# Fitting an antibody to a phage tail fiber assembly protein

How does an antibody grip a surface where greasy side chains lie among charged ones? Covering a valine or leucine is generally favorable, but burying a neighboring arginine or glutamate strips away water that needs replacing with a polar partner. That was the problem posed by the helices and loops of our target, a tail fiber assembly protein from the Citrobacter freundii complex.

The target sequence: IKPDDNGYPVASEPVIDYVATAEAERTSRMSVATLRINNLVEAQDDGDIADAELAELTTLREYRTKLRRLDVSNAPDVEWPAYPA

The starting antibody Fv: VH: EVQLVESGGGLVQPGGSLRLSCAASGFTLSIFDIHWVRQAPGKGLEWVARIWTLMGTINYADSVKGRFTISADTSKNTAYLQMNSLRAEDTAVYYCARPEPPTLYTSLSYWGQGTLVTVSS VL: DIQMTQSPSSLSASVGDRVTITCRASQDISYLLAWYQQKPGKAPKLLIYSAAFRQSGVPSRFSGSGSGTDFTLTISSLQPEDFATYYCQQGSYETSTFGQGTKVEIK

Every structure and every effect on binding here was computed, and none was measured. Numbering runs sequentially along each chain. Antibody residues are labeled heavy or light, and other numbered residues belong to the target.

In the starting model, the heavy chain lay against Ser28, Arg29, Val32, Leu35, Arg36 and Tyr83. The light chain met the helix from Tyr18 to Glu25 and the loop from Ala75 to Trp80. Each mutant was built on the baseline, meaning the best design up to that point.

## 1. Heavy leucine 104

The first mutant changed heavy leucine 104 to glutamine, and its predicted affinity roughly matched the baseline's. In CDR-H3, the leucine had rested on Ser28 and Val32. Glutamine gave up that packing but kept the backbone hydrogen bond to Ser28, suggesting that the greasy side chain had contributed little. The swap was set aside.

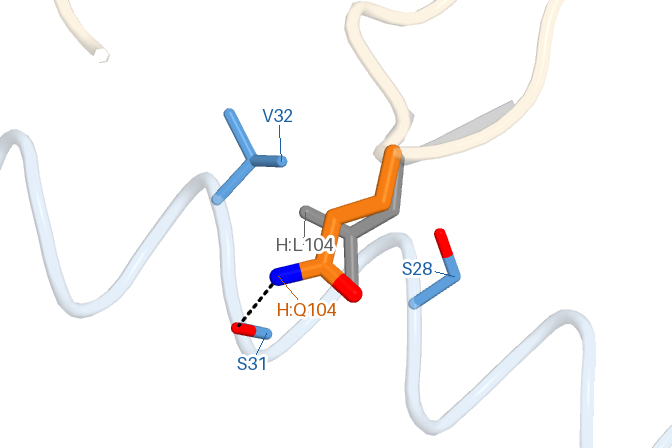
Heavy leucine 104 to glutamine near Ser28 and Val32, with the old side chain gray, the new one orange and target residues blue. Throughout, dashed lines are the polar contacts of just the one model drawn; the text counts only contacts that most of the models share.

## 2. Heavy proline 102

With heavy proline 102 changed to tryptophan, the antibody was expected to bind less avidly than the baseline. This CDR-H3 proline had fitted against Val32 and Tyr83, whereas tryptophan only grazed Ser28, Arg29 and Val32. Light Ser50 also lost its hydrogen bond to Glu25, so the bulky ring may have displaced the whole antibody. Proline stayed.

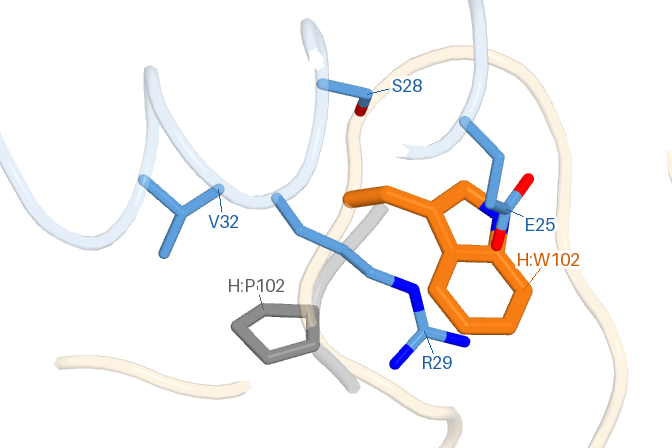
Heavy proline 102 to tryptophan near Ser28, Arg29 and Val32, with the old binder laid onto the new pose.

## 3. Heavy threonine 103

Modelled binding after changing heavy threonine 103 to serine was on par with the baseline's. Removing a methyl group moved this CDR-H3 residue's contact from Arg29 to Ser28, apparently an even trade. Threonine was retained.

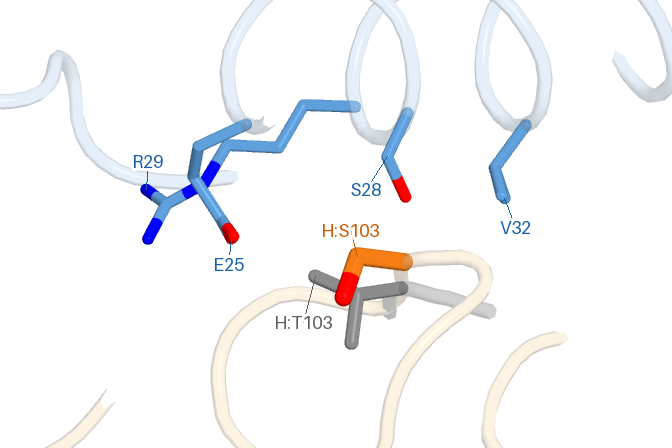
Heavy threonine 103 to serine, with Ser28 and Arg29.

## 4. Heavy serine 107

Swapping heavy serine 107 to proline left an equally good predicted binder. Neither residue made lasting contact with the target. Proline can stiffen a loop, but any such effect on CDR-H3 brought no evident benefit, and the baseline stood.

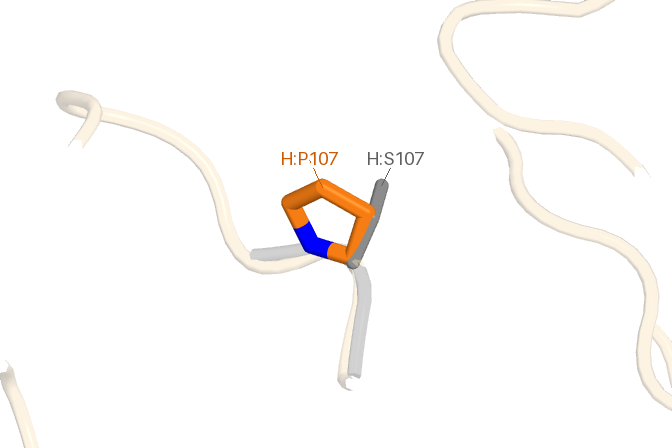
Heavy serine 107 to proline, with no target residue near enough to draw.

## 5. Heavy methionine 55

When heavy methionine 55 went to lysine, computed affinity held. Both side chains reached from CDR-H2 to Leu35. Lysine's hydrocarbon stem could plausibly stand in for methionine while its charge stayed in water. The swap was not kept.

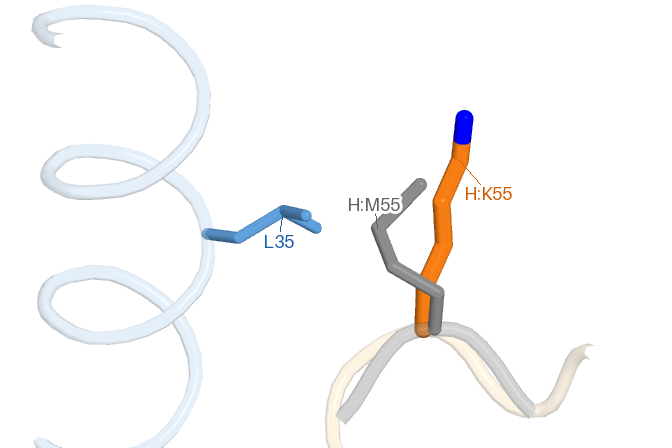
Heavy methionine 55 to lysine beside Leu35.

## 6. Heavy proline 101

The next mutant took heavy proline 101 to methionine, and predicted affinity fell below the baseline's. Methionine touched Arg29 and Tyr83, just as this CDR-H3 proline had. Nearby, heavy Leu104 let go of Ser28, while heavy Tyr105 gained a hydrogen bond to Glu25. The loop may have resettled less favorably, though these contacts did not establish why. Proline remained.

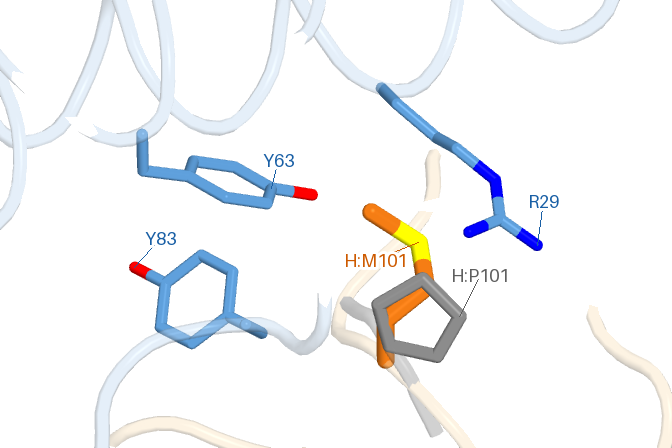
Heavy proline 101 to methionine among Arg29, Tyr63 and Tyr83.

## 7. Heavy leucine 104

An antibody with heavy leucine 104 changed to proline was predicted to bind about as avidly as the baseline. Proline, which has no backbone NH, barely reached Ser28 and Val32, and the hydrogen bond to Ser28 vanished. That bond therefore looked dispensable too. The baseline was unchanged.

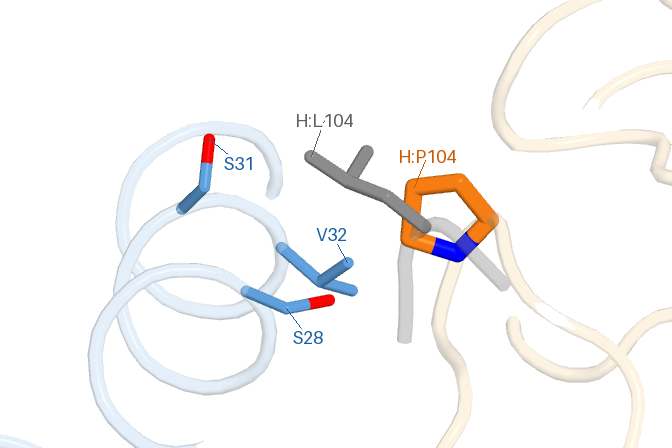
Heavy leucine 104 to proline near Ser28 and Val32.

## 8. Heavy leucine 54

After heavy leucine 54 became tryptophan, modelled binding was better than the baseline's. The larger ring kept this CDR-H2 position against Leu35 and Arg36 and extended to Asn39. A flat aromatic face suits both a leucine and the long side chain of an arginine, which may explain the gain.

Elsewhere, heavy Glu100 gained a hydrogen bond to the Tyr83 backbone, while heavy Ile31 left Arg36 and heavy Leu104 left Ser28. This mutant became the baseline.

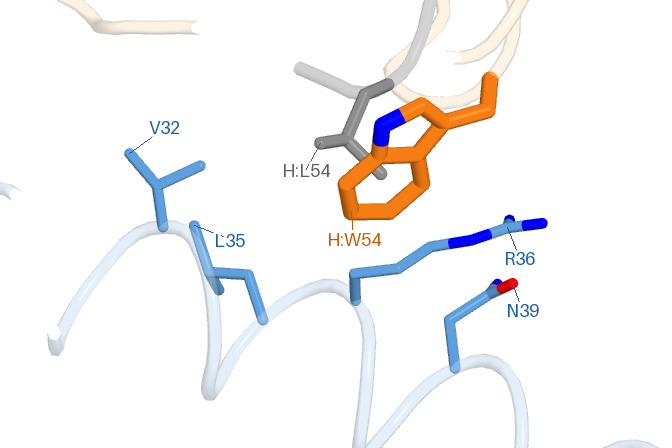
Heavy leucine 54 to tryptophan, with Leu35, Arg36 and Asn39.

## 9. Light phenylalanine 53

Changing light phenylalanine 53 to leucine made a stronger predicted binder. In CDR-L2, phenylalanine had bridged Thr21 and Ala22 on the helix and Pro76 on the loop. Leucine kept all three and added Glu25.

Its smaller, branched shape may have let the antibody settle closer. Light Arg54 gained a backbone-to-backbone hydrogen bond with Pro76, and heavy Thr28 bonded to Ala85, although heavy Trp54 lost Asn39. The swap joined heavy Trp54 in the baseline.

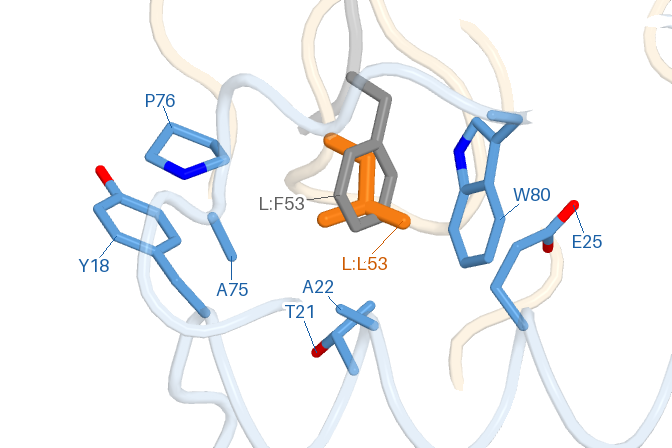
Light phenylalanine 53 to leucine amid Thr21, Ala22, Glu25 and Pro76.

## 10. Heavy methionine 55

On swapping heavy methionine 55 to leucine, predicted affinity stayed level. Leucine lay against Leu35, as methionine and lysine had, so some hydrocarbon seemed to be all this contact required. Methionine stayed.

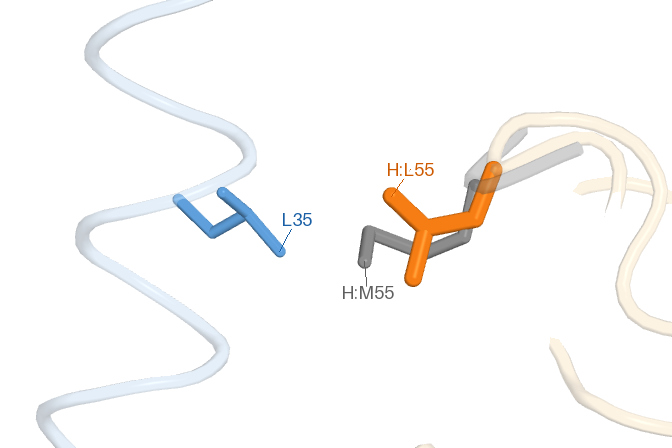
Heavy methionine 55 to leucine next to Leu35.

## 11. Heavy proline 101 and light serine 50

This mutant combined heavy proline 101 to aspartate with light serine 50 to threonine, and its computed affinity dropped below the baseline's. Aspartate exchanged packing on Arg29 and Tyr83 for a hydrogen bond to Tyr63. Threonine, in CDR-L2, preserved serine's bond to Glu25 and added packing there and on Thr21.

However, heavy Thr28 lost its backbone-to-backbone bond with Ala85, heavy Phe32 left that residue, and heavy Trp54 left Leu35. Neither swap could be blamed alone, and the pair was dropped.

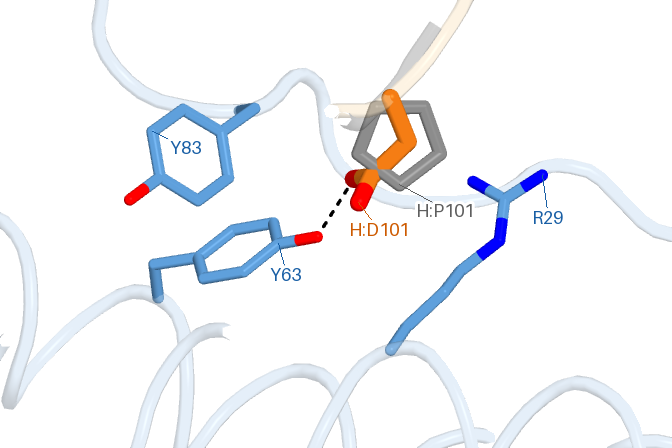
Heavy proline 101 to aspartate, with Arg29, Tyr63 and Tyr83.

## 12. Heavy proline 101 and light serine 50

With heavy proline 101 changed to methionine and light serine 50 to glutamine, the antibody was expected to bind less avidly than the baseline. Methionine added Val32 to proline's contacts, and glutamine still bonded to Glu25, but heavy Thr28 and heavy Glu100 each lost a bond to the target's backbone. Methionine had already fared worse alone, making it a reasonable suspect, though glutamine was not cleared. Neither was kept.

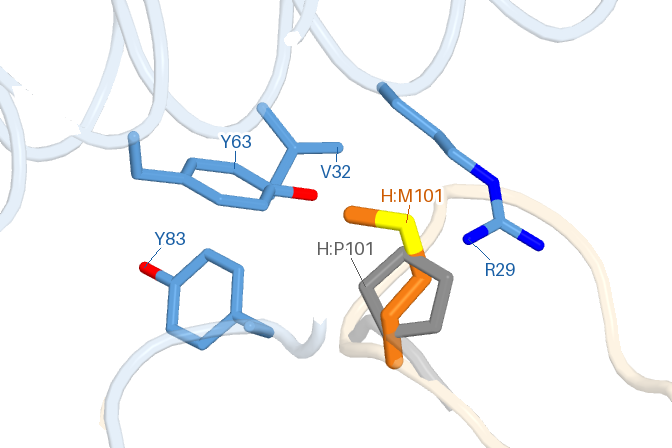
Heavy proline 101 to methionine, with Arg29, Val32 and Tyr83.

## 13. Light leucine 53

Predicted binding after changing light leucine 53 to alanine was far worse than the baseline's. The mutant could not be placed on the target with confidence, so there were no contacts to compare. A lone methyl group was probably too short to span Thr21, Ala22, Glu25 and Pro76. Leucine remained.

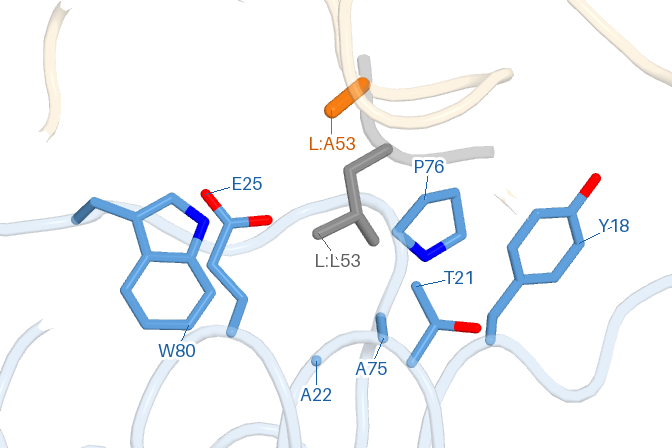
Light leucine 53 to alanine, with Thr21, Ala22, Glu25 and Pro76.

## 14. Heavy proline 101 and light leucine 53

Swapping heavy proline 101 to glycine and light leucine 53 to phenylalanine left a far weaker predicted binder. Glycine lost Arg29 and scarcely touched Tyr83. Phenylalanine reached Val78 and Trp80 but gave up Glu25, and the heavy chain's hydrogen bonds to Ala85 and Tyr83 disappeared.

Undoing the earlier leucine gain probably cost something, and flexible glycine may have loosened CDR-H3, but their shares could not be separated. The baseline stood.

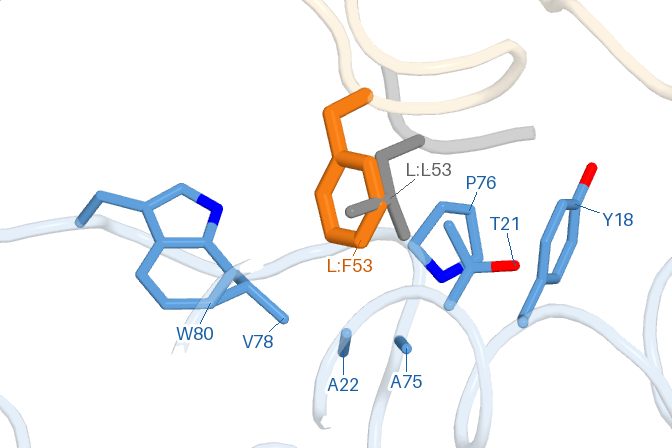
Light leucine 53 to phenylalanine among Thr21, Ala22, Pro76, Val78 and Trp80.

## 15. Heavy proline 101 and heavy leucine 104

When heavy proline 101 went to aspartate and heavy leucine 104 to glutamine, predicted affinity rose. Aspartate traded proline's packing for hydrogen bonds to Tyr63 and the Tyr83 backbone. Glutamine settled against Arg29, whereas leucine had only brushed Val32.

Heavy Trp54 shifted too, leaving Leu35 for Leu60 and forming hydrogen bonds with Arg36 and Glu56, while heavy Thr28 released Ala85. Glutamine had been neutral on an earlier baseline, and aspartate had appeared in a weaker pair, so the benefit may have depended on context. Both swaps entered the baseline together.

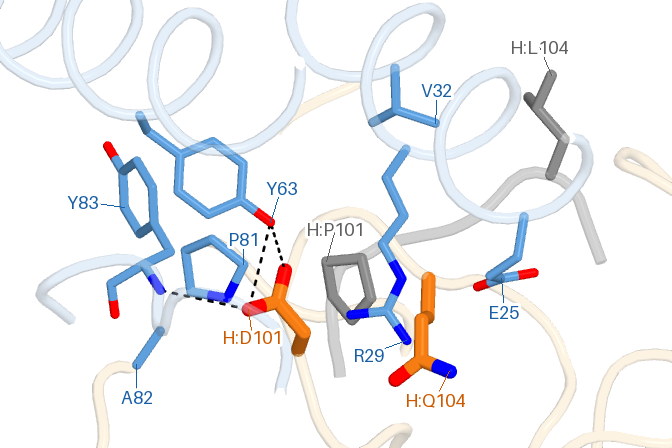
Heavy proline 101 to aspartate and heavy leucine 104 to glutamine, with Arg29, Val32, Tyr63 and Tyr83.

## 16. Light serine 50

The next mutant changed light serine 50 to tyrosine, and modelled affinity decreased relative to the baseline. Tyrosine covered Ala24, Glu25 and Ser28 and bonded to the Ala24 backbone, but serine's hydrogen bond to Glu25 was gone. Heavy Gln104 picked up a bond to Glu25, and heavy Asp101 formed a salt bridge with Arg29, yet these did not compensate. The ring may have crowded a spot better suited to a small hydroxyl. Serine stayed.

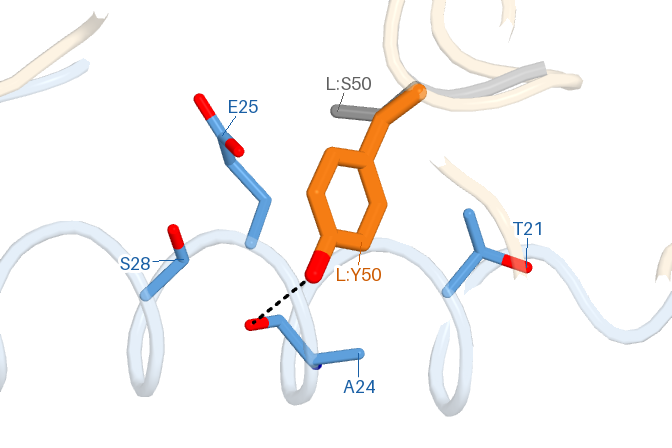
Light serine 50 to tyrosine, with Ala24, Glu25 and Ser28.

## 17. Heavy tryptophan 54 and heavy methionine 55

With heavy tryptophan 54 to leucine and heavy methionine 55 to leucine, the antibody was predicted to bind less avidly than the baseline. Heavy Leu55 kept methionine's contacts with Val32 and Leu35. Heavy Leu54 retained only its packing on Arg36, losing Leu60, Tyr83 and both hydrogen bonds. Since the methionine swap had earlier been neutral alone, removing the indole was the likelier cause. The pair was discarded.

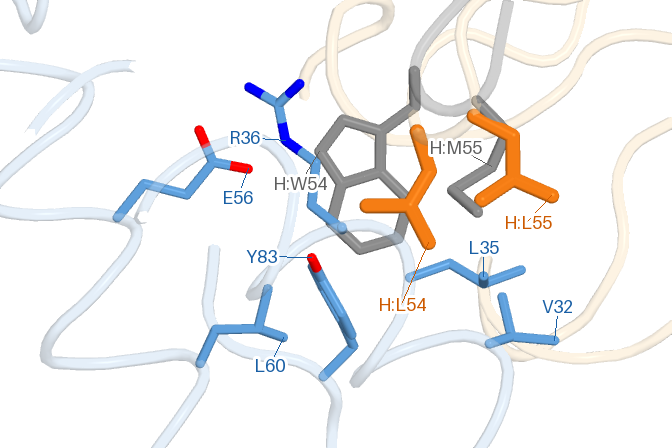
Heavy tryptophan 54 to leucine and heavy methionine 55 to leucine, with Leu35, Arg36, Glu56, Leu60 and Tyr83.

## 18. Light tyrosine 31

Computed binding after changing light tyrosine 31 to lysine was far worse than the baseline's, and no reliable pose emerged. This CDR-L1 tyrosine had made only glancing contact with Ala24, too little to explain the loss. It may have helped shape the neighboring loops. Tyrosine was retained.

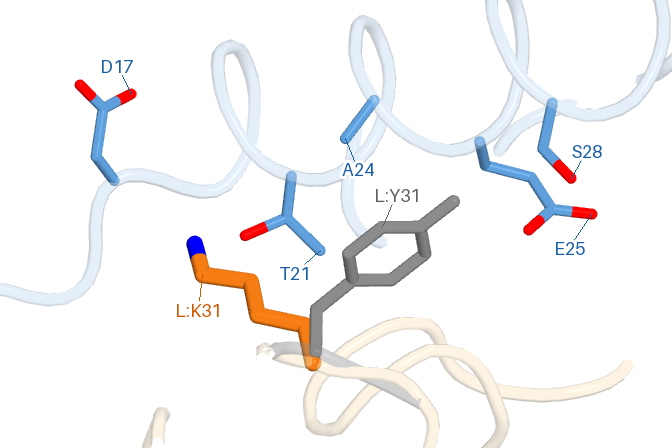
Light tyrosine 31 to lysine near Thr21, Ala24 and Glu25, with the mutant laid onto the earlier design's pose.

## What the target wants

The best design was mutant 15, carrying heavy Trp54, Asp101 and Gln104 with light Leu53. It was predicted to bind far better than the start, through a confidently modelled interface.

Its sequence: VH: EVQLVESGGGLVQPGGSLRLSCAASGFTLSIFDIHWVRQAPGKGLEWVARIWTWMGTINYADSVKGRFTISADTSKNTAYLQMNSLRAEDTAVYYCARPEDPTQYTSLSYWGQGTLVTVSS VL: DIQMTQSPSSLSASVGDRVTITCRASQDISYLLAWYQQKPGKAPKLLIYSAALRQSGVPSRFSGSGSGTDFTLTISSLQPEDFATYYCQQGSYETSTFGQGTKVEIK

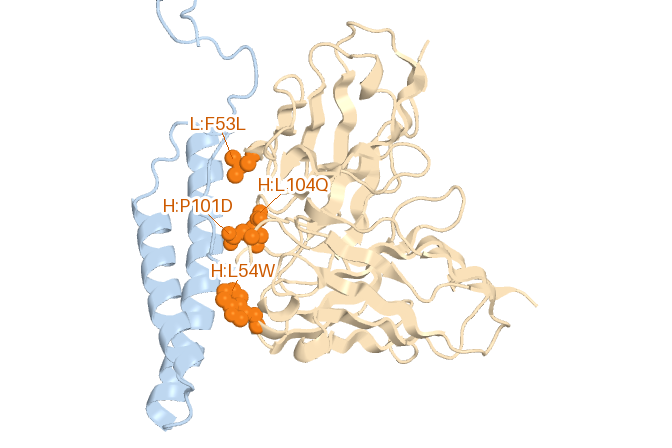
The whole final complex, with the target pale blue, the binder pale orange and side chains that differ from the start as orange spheres.

On the heavy chain, the predictions favored a large aromatic with a hydrogen bond donor at 54, facing Arg36, Glu56, Leu60 and Tyr83. They favored compact proline at 102 against Tyr83, and aspartate at 101 paired with glutamine at 104, addressing Tyr63, the Tyr83 backbone and Arg29. Heavy 55, 103 and 107 tolerated the swaps tried.

On the light chain, they favored a medium-sized hydrophobe at 53 between the helix and Pro76, a small hydroxyl at 50 for Glu25, and tyrosine at 31. Light Tyr49 bonded to Trp80 and light Arg54 paired with Asp77 in both the starting and final models, though neither was tested.

The predictions argued against bulky rings at heavy 102 or light 50, methionine at heavy 101, alanine at light 53 and lysine at light 31. Overall, they favored side chains sized to their spaces, with polar partners for the target's polar groups, over simply adding contacts.